Nanobody variants against the molybdopterin synthase sulfur carrier subunit

A phenylalanine projects from a strand of the molybdopterin synthase sulfur carrier subunit, offering a binder a flat, nonpolar ring to lean against. This small protein was the target for a series of nanobody (VHH) variants. Every structure described here, and every rise, fall or lack of change in binding, was estimated by computation rather than measured.

Target sequence: MSVHVKYFASLREAMGRSHDDIPFTTTITVTEVWKHATQNMQKPDRLLVAVNQEYASFDKEVCDGDEVAFFPPVTGG

Starting nanobody: EVQLVESGGGLVQPGGSLTLSCAASGSISFIFQYAWYRQAPGKKRELVAGISSGGRTGYMDSVKGRFTISRDNAKNSVYLQMNSLRAEDTAVYYCTALVVARGGGGIFEYWGQGTLVTVSS

The predicted pose of the binder on its target:
Amino acid sequence: MSVHVKYFASLREAMGRSHDDIPFTTTITVTEVWKHATQNMQKPDRLLVAVNQEYASFDKEVCDGDEVAFFPPVTGG
Amino acid sequence: EVQLVESGGGLVQPGGSLTLSCAASGSISFIFQYAWYRQAPGKKRELVAGISSGGRTGYMDSVKGRFTISRDNAKNSVYLQMNSLRAEDTAVYYCTALVVARGGGGIFEYWGQGTLVTVSS
Repeated sequence: MSVHVKYFASLREAMGRSHDDIPFTTTITVTEVWKHATQNMQKPDRLLVAVNQEYASFDKEVCDGDEVAFFPPVTGG
Repeated sequence: EVQLVESGGGLVQPGGSLTLSCAASGSISFIFQYAWYRQAPGKKRELVAGISSGGRTGYMDSVKGRFTISRDNAKNSVYLQMNSLRAEDTAVYYCTALVVARGGGGIFEYWGQGTLVTVSS
């Protein structure tokens, strides 16, 4: 019944929280998960995402029960 | 369970070199990225260097050209070669990683206990 969102590294610190659970009502993209979970916060440059423990694009479709993890790149500070 | 253990810290004179090592142990399926952070007394913790699963590296400006990060995926280890050390590099250095544990319930961030680097004449 939900999508499990996690935030890591400096993103977690900026968010002030490590996770969100958002209701699953229909298949949506990672972009829409970000918008819902962060209340339309501007996406940081070069933000990385993993869906169910694999790197993904922001266009990937997300299903009920998926884990969506957001983290900043460590390669360009 | 997954643990990160740093080693290689110590006392060194300005201009000297040290190699820090960090080994990740436990049942590990995949490591998304490693990073080295440091924290000097009275200062906020800062990202020093990072390396992605694909081997792309990044550095904070003040260490570019002096520090080199590398990883050995077979050993689940990350290294920081620190050259031309300066007094301002004095800090506790922490290894971090984003890891999928074998049989685990997702992605987790792990931190080592830290290793002290002191640069003093």

Residues are numbered sequentially along each chain, without an antibody numbering scheme. That phenylalanine was target F8, and in the starting model the binder's CDR3 met it with L98, I107 and E109. From CDR1, binder F30 and F32 lay against target Y55, while Q33 rested on target F71 and V74. Framework residue R45 formed a salt bridge with target E13. Each variant was built on the best design so far, the incumbent, and compared with it.

With L98M, in CDR3, computed binding went down sharply. The leucine had sat against the rings of target F8 and F71, whereas the methionine variant could not be placed on the target with confidence. Both side chains are hydrophobic, so the difference probably lay in shape: leucine is compact and branched, methionine longer and more flexible. The starting design remained the incumbent.

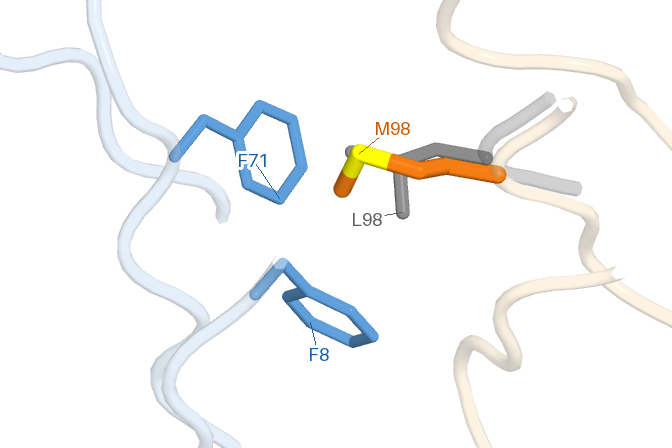
L98M beside target F8 and F71, with the old side chain in gray, the new one in orange and the target's residues in blue. In every panel, a dashed line is a polar contact in that particular model; the text counts only contacts that most of the models share.

F32W, in CDR1, was predicted to be strongly deleterious. The phenylalanine had touched target A50, Q53, E54, Y55 and F71, and its backbone had hydrogen-bonded to Y55. Tryptophan gave no reliable model of the complex and was dropped. Although it is also aromatic, its larger ring system may not have fitted such a closely surrounded position.

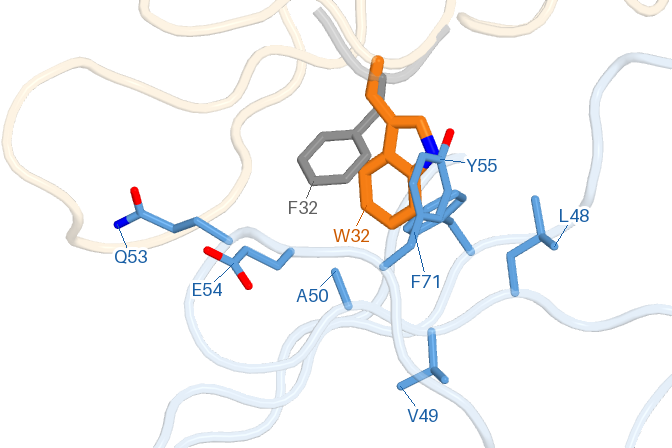
F32W laid onto the earlier design's pose, among target residues including A50, Q53, Y55 and F71.

The CDR3 substitution E109M lowered computed binding by a wide margin. Glutamate had done double duty, lying against target F8 while its carboxylate formed a salt bridge with R12 on a target helix. Methionine could in principle supply the packing but has no charge, which may explain why this variant found no convincing pose. E109 was retained.

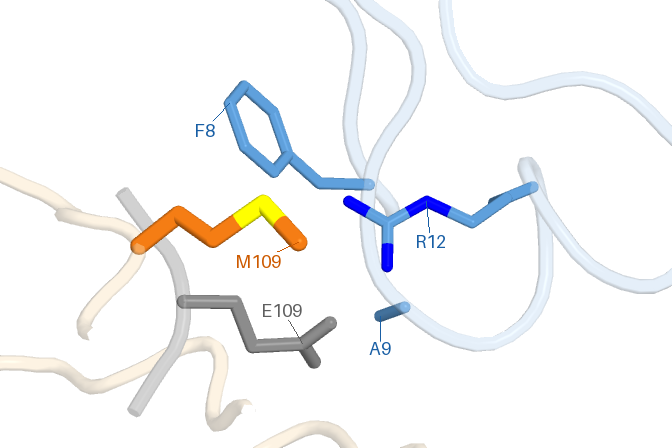
E109M with target F8, A9 and R12.

T57S, in CDR2, was predicted to be neutral. Threonine and serine alike only grazed target T75, so the methyl group that distinguishes them seemed to contribute little. With nothing gained, the incumbent stayed.

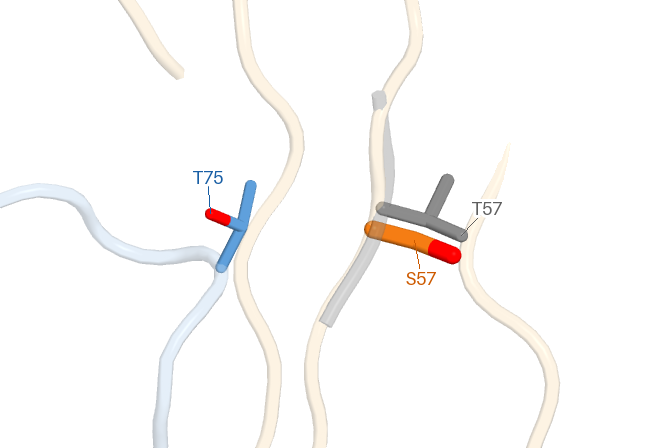
T57S near target T75.

Computed binding fell steeply with L98Q. In place of leucine's contacts with target F8 and F71 there was only an uncertain complex, and the variant was set aside. A polar amide is costly to bury against aromatic rings, but since nonpolar methionine had also fared badly, the loss of leucine's branched shape was the likelier common cause.

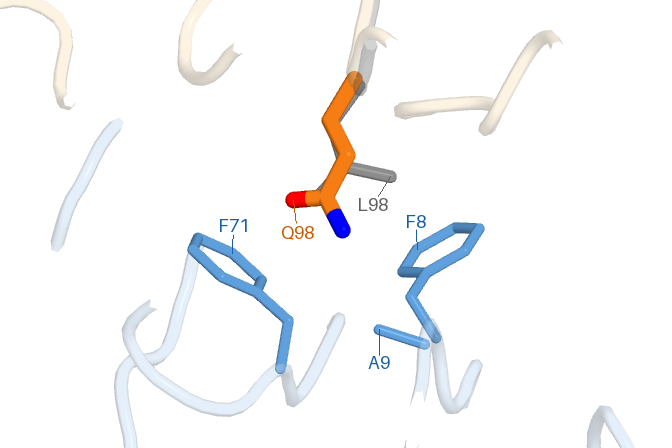
L98Q overlaid on the earlier design's pose, with target F8, A9 and F71.

G105R, in CDR3, was predicted to be deleterious. The glycine had lain at the fringe of the interface, brushing target K6, Q53 and E67. Arginine might seem a natural partner for E67, but no dependable pose emerged. Its bulk, or its positive charge near K6, may have interfered, and it was not kept.

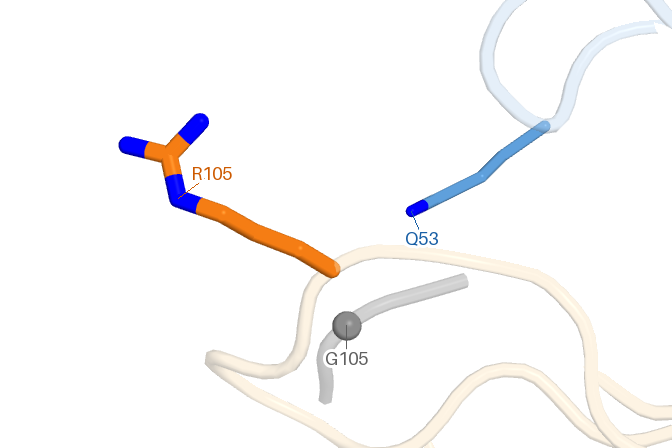
G105R next to target Q53.

F108Y, further along CDR3, left computed binding about where it was. Either ring made only glancing contact with target K6 and F8. The added hydroxyl was apparently accommodated without finding a partner on the target, and the incumbent kept its phenylalanine.

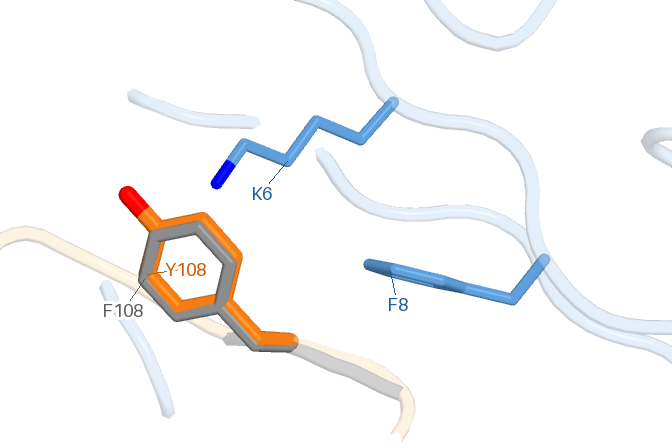
F108Y with target K6 and F8.

When the same position was changed by F108L, computed binding went down. The phenylalanine's faint contacts with target K6 and F8 did not explain why the leucine variant lacked a well-defined pose. Given that tyrosine had been tolerated, an aromatic ring here may have supported the shape of CDR3 itself. F108 again stayed.

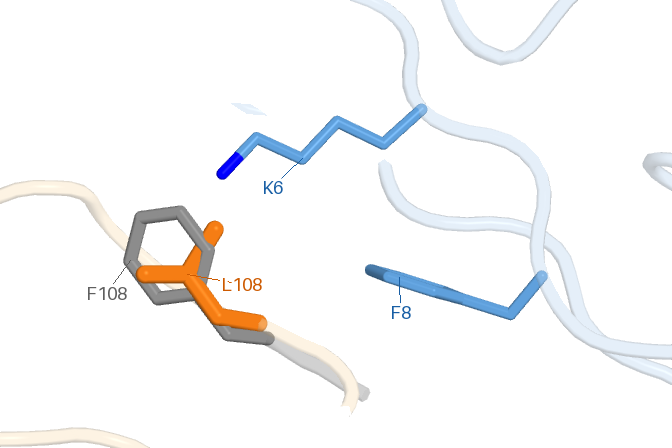
F108L with target K6 and F8.

G50V, in CDR2, was predicted to be highly deleterious and was discarded. The glycine had only skimmed target V74, and with valine the nanobody had no trustworthy placement. A glycine can matter for the space it leaves empty, and a branched side chain here may have crowded either the target's C-terminal tail or neighbouring binder residues.

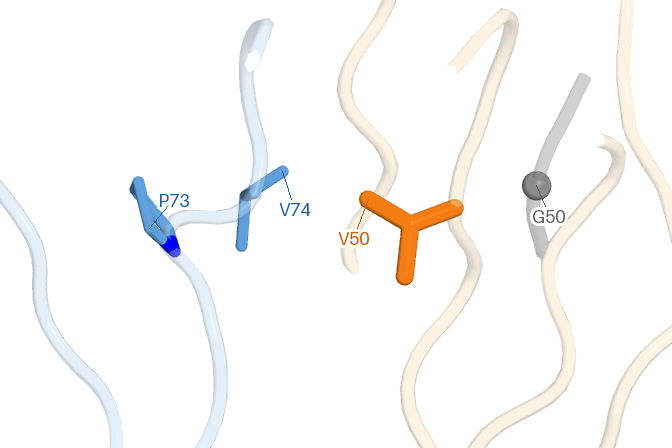
G50V beside target P73 and V74.

With S52D, also in CDR2, computed binding went up sharply. Serine had made no consistent contact with the target, whereas aspartate packed against V74 in the target's tail. No salt bridge appeared for the new carboxylate, so charge pairing was not the evident reason. The somewhat larger side chain may have helped seat the tail or steadied CDR2. This variant became the incumbent.

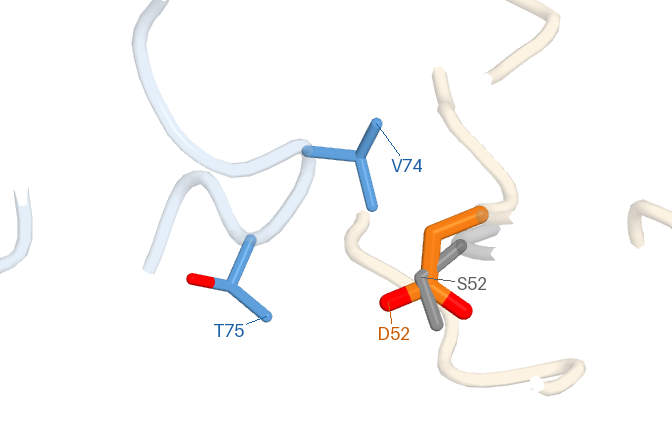
S52D with target V74 and T75.

I51F, made on that background, was predicted to be beneficial. Position 51 in CDR2 scarcely reached target V74 before or after, and the new contacts arose elsewhere. Binder Q33 gained a hydrogen bond to the backbone of target P72, while A35 in CDR1 and L47 in the framework closed against V74. The phenylalanine thus seemed to act indirectly, perhaps by adjusting the surface that received the tail. The incumbent now carried I51F+S52D.

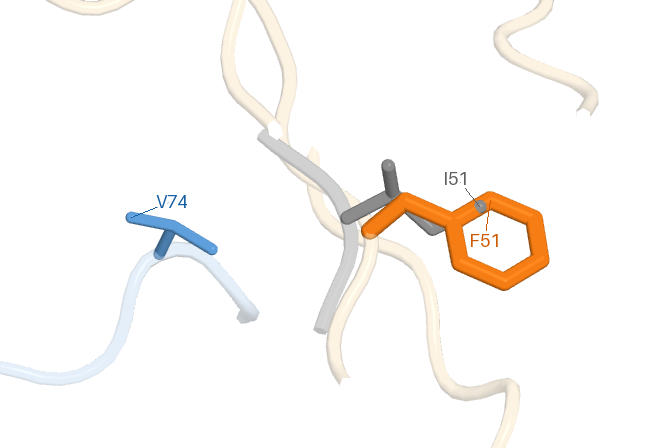
I51F near target V74.

The CDR2 substitution G58E sent computed binding far down. Glycine had lain just within reach of target V74, T75 and G76, and the glutamate variant yielded no credible complex. Either added bulk or a negative charge near the end of the target chain could have been responsible. The incumbent was unchanged.

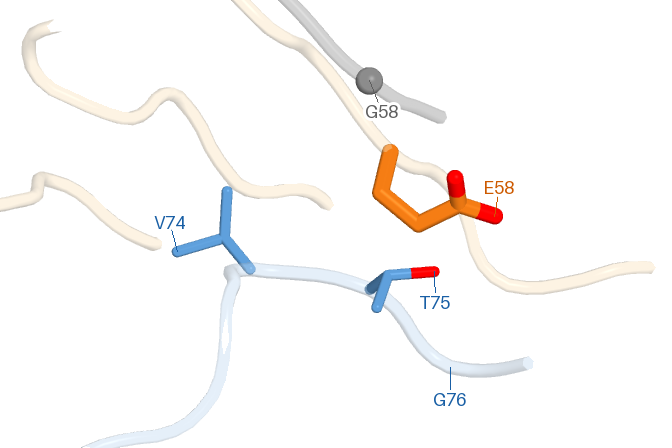
G58E alongside target V74, T75 and G76.

R56T, in the same loop, was predicted to be deleterious. Arginine had rested against target T75, but the shorter threonine merely brushed V74. Binder A35 and L47 also lost their packing on V74, and D52 lost the contact it had by then made with T75. The long arginine side chain therefore appeared to help hold the whole tail in position, and it was retained.

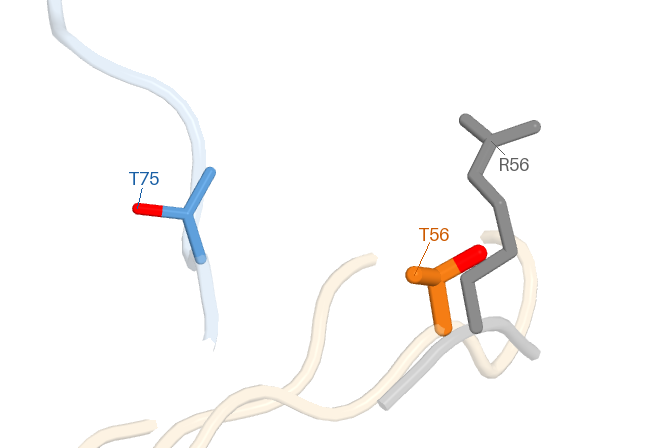
R56T next to target T75.

Computed binding dropped heavily with F32S, which was not carried forward. In the incumbent, this CDR1 phenylalanine had covered target A50, Q53, Y55 and F71 and kept its backbone hydrogen bond to Y55. With serine, the binding mode was unresolved. Since both a larger aromatic and a small polar residue had done poorly, the site seemed to need a nonpolar group of about phenylalanine's size.

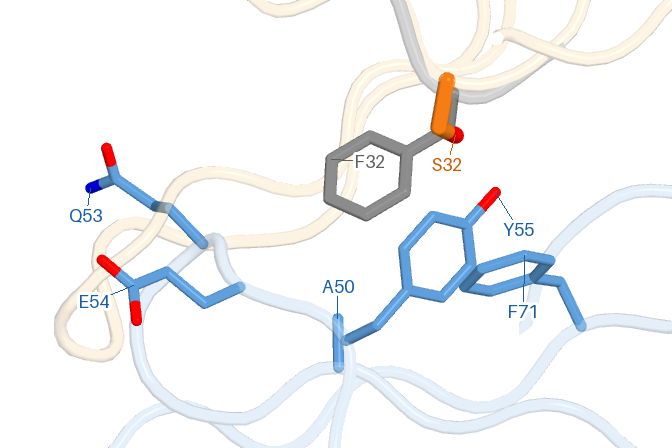
F32S laid onto the earlier design's pose, with target A50, Q53, E54, Y55 and F71.

G105A made no appreciable difference to computed binding and was not adopted. Alanine touched target Q53 and E67 as lightly as glycine had. This CDR3 position evidently had room for a methyl group, suggesting that arginine's earlier penalty came from its size or charge more than from the loss of glycine.

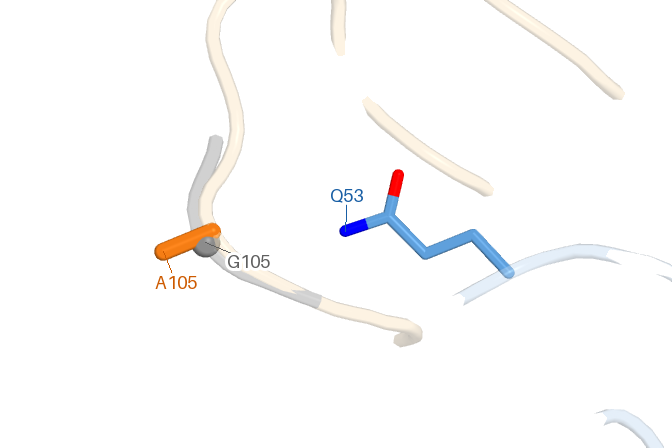
G105A near target Q53.

G58T was predicted to be strongly deleterious. The glycine's light contacts with target V74, T75 and G76 gave way to a complex that could not be modelled reliably, so G58 stayed. Threonine is uncharged, which made charge alone an unlikely explanation for this position's sensitivity.

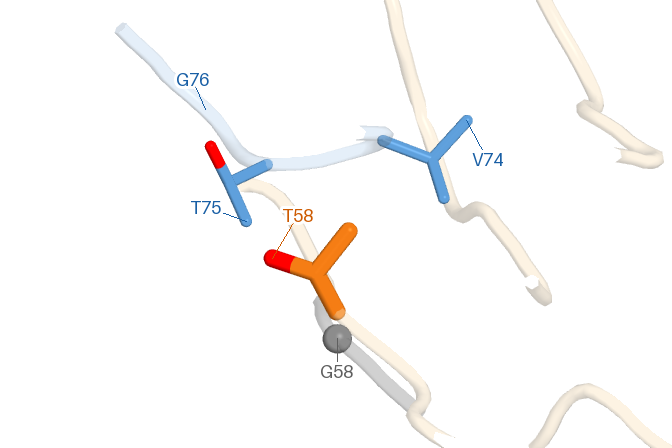
G58T with target V74, T75 and G76.

Shortening a CDR3 side chain with I107A brought computed binding down. Alanine preserved the backbone hydrogen bonds to target K6 and E67 and still met F8, but isoleucine's packing against target Q53 was gone. The comparison suggested that the larger hydrophobic side chain added something beyond the backbone pairing, and I107 was kept.

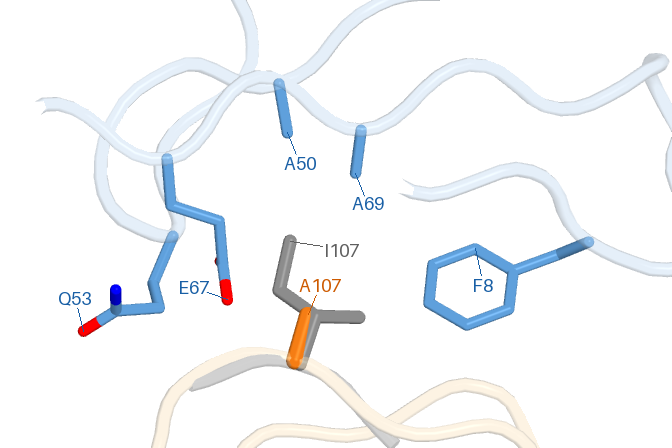
I107A among target F8, A50, Q53, E67 and A69.

For G58H, the fall in computed binding was large, and the incumbent stood. Where glycine had skirted target V74, T75 and G76, histidine left the pose in doubt. An acid, a small alcohol and an aromatic ring had now all been poorly tolerated. Most plausibly the tail passed too close to admit them, or the binder's backbone needed a conformation that favors glycine.

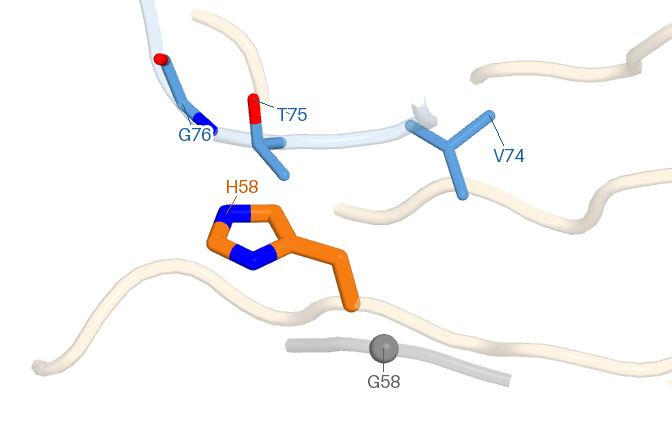
G58H beside target V74, T75 and G76.

F30K, in CDR1, raised computed binding. Phenylalanine had leaned on target Y55, whereas lysine formed a salt bridge with target E54 and a hydrogen bond to the backbone of target Q53. In exchange, binder F32 stopped packing on target F71, and binder S53 lost its hydrogen bond to Y55. The new polar pairing apparently outweighed these losses, as might suit an acidic loop at the rim of the site. The substitution was kept.

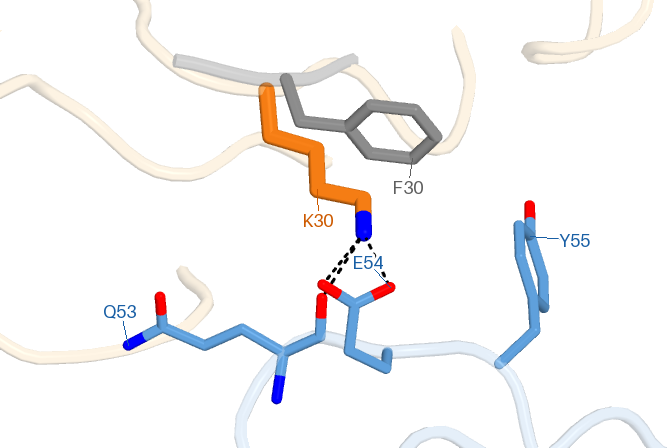
F30K with target Q53, E54 and Y55.

The best design overall was F30K+I51F+S52D. Its computed binding was far above that of the start, and its interface was predicted with confidence.

Final nanobody: EVQLVESGGGLVQPGGSLTLSCAASGSISKIFQYAWYRQAPGKKRELVAGFDSGGRTGYMDSVKGRFTISRDNAKNSVYLQMNSLRAEDTAVYYCTALVVARGGGGIFEYWGQGTLVTVSS

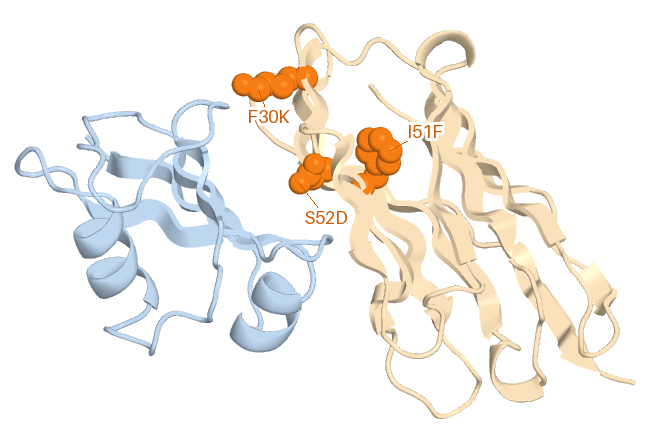
The whole final complex, with the target in pale blue, the binder in pale orange and the side chains of F30K+I51F+S52D as orange spheres.

On the target's strands and the loop beside them, the predictions favored closely fitted hydrophobic side chains: binder L98 against target F8 and F71, F32 against target A50, Q53 and Y55, and I107 against target F8 and Q53. Backbone hydrogen bonds from F32 and I107 accompanied this packing. At its edges they favored complementary charges, with binder E109 facing target R12 and binder K30 facing target E54.

Along the target's tail, the favored binder offered Q33, A35 and L47 to V74, and D52 and R56 to T75. Residues with little direct contact mattered too, with phenylalanine preferred at binder position 51 and an aromatic ring at 108. The predictions argued against resizing F32, replacing L98 with an unbranched chain, shortening R56 or I107, removing the charge of E109, placing arginine at 105, or filling the space left by the binder's glycines at 50 and 58.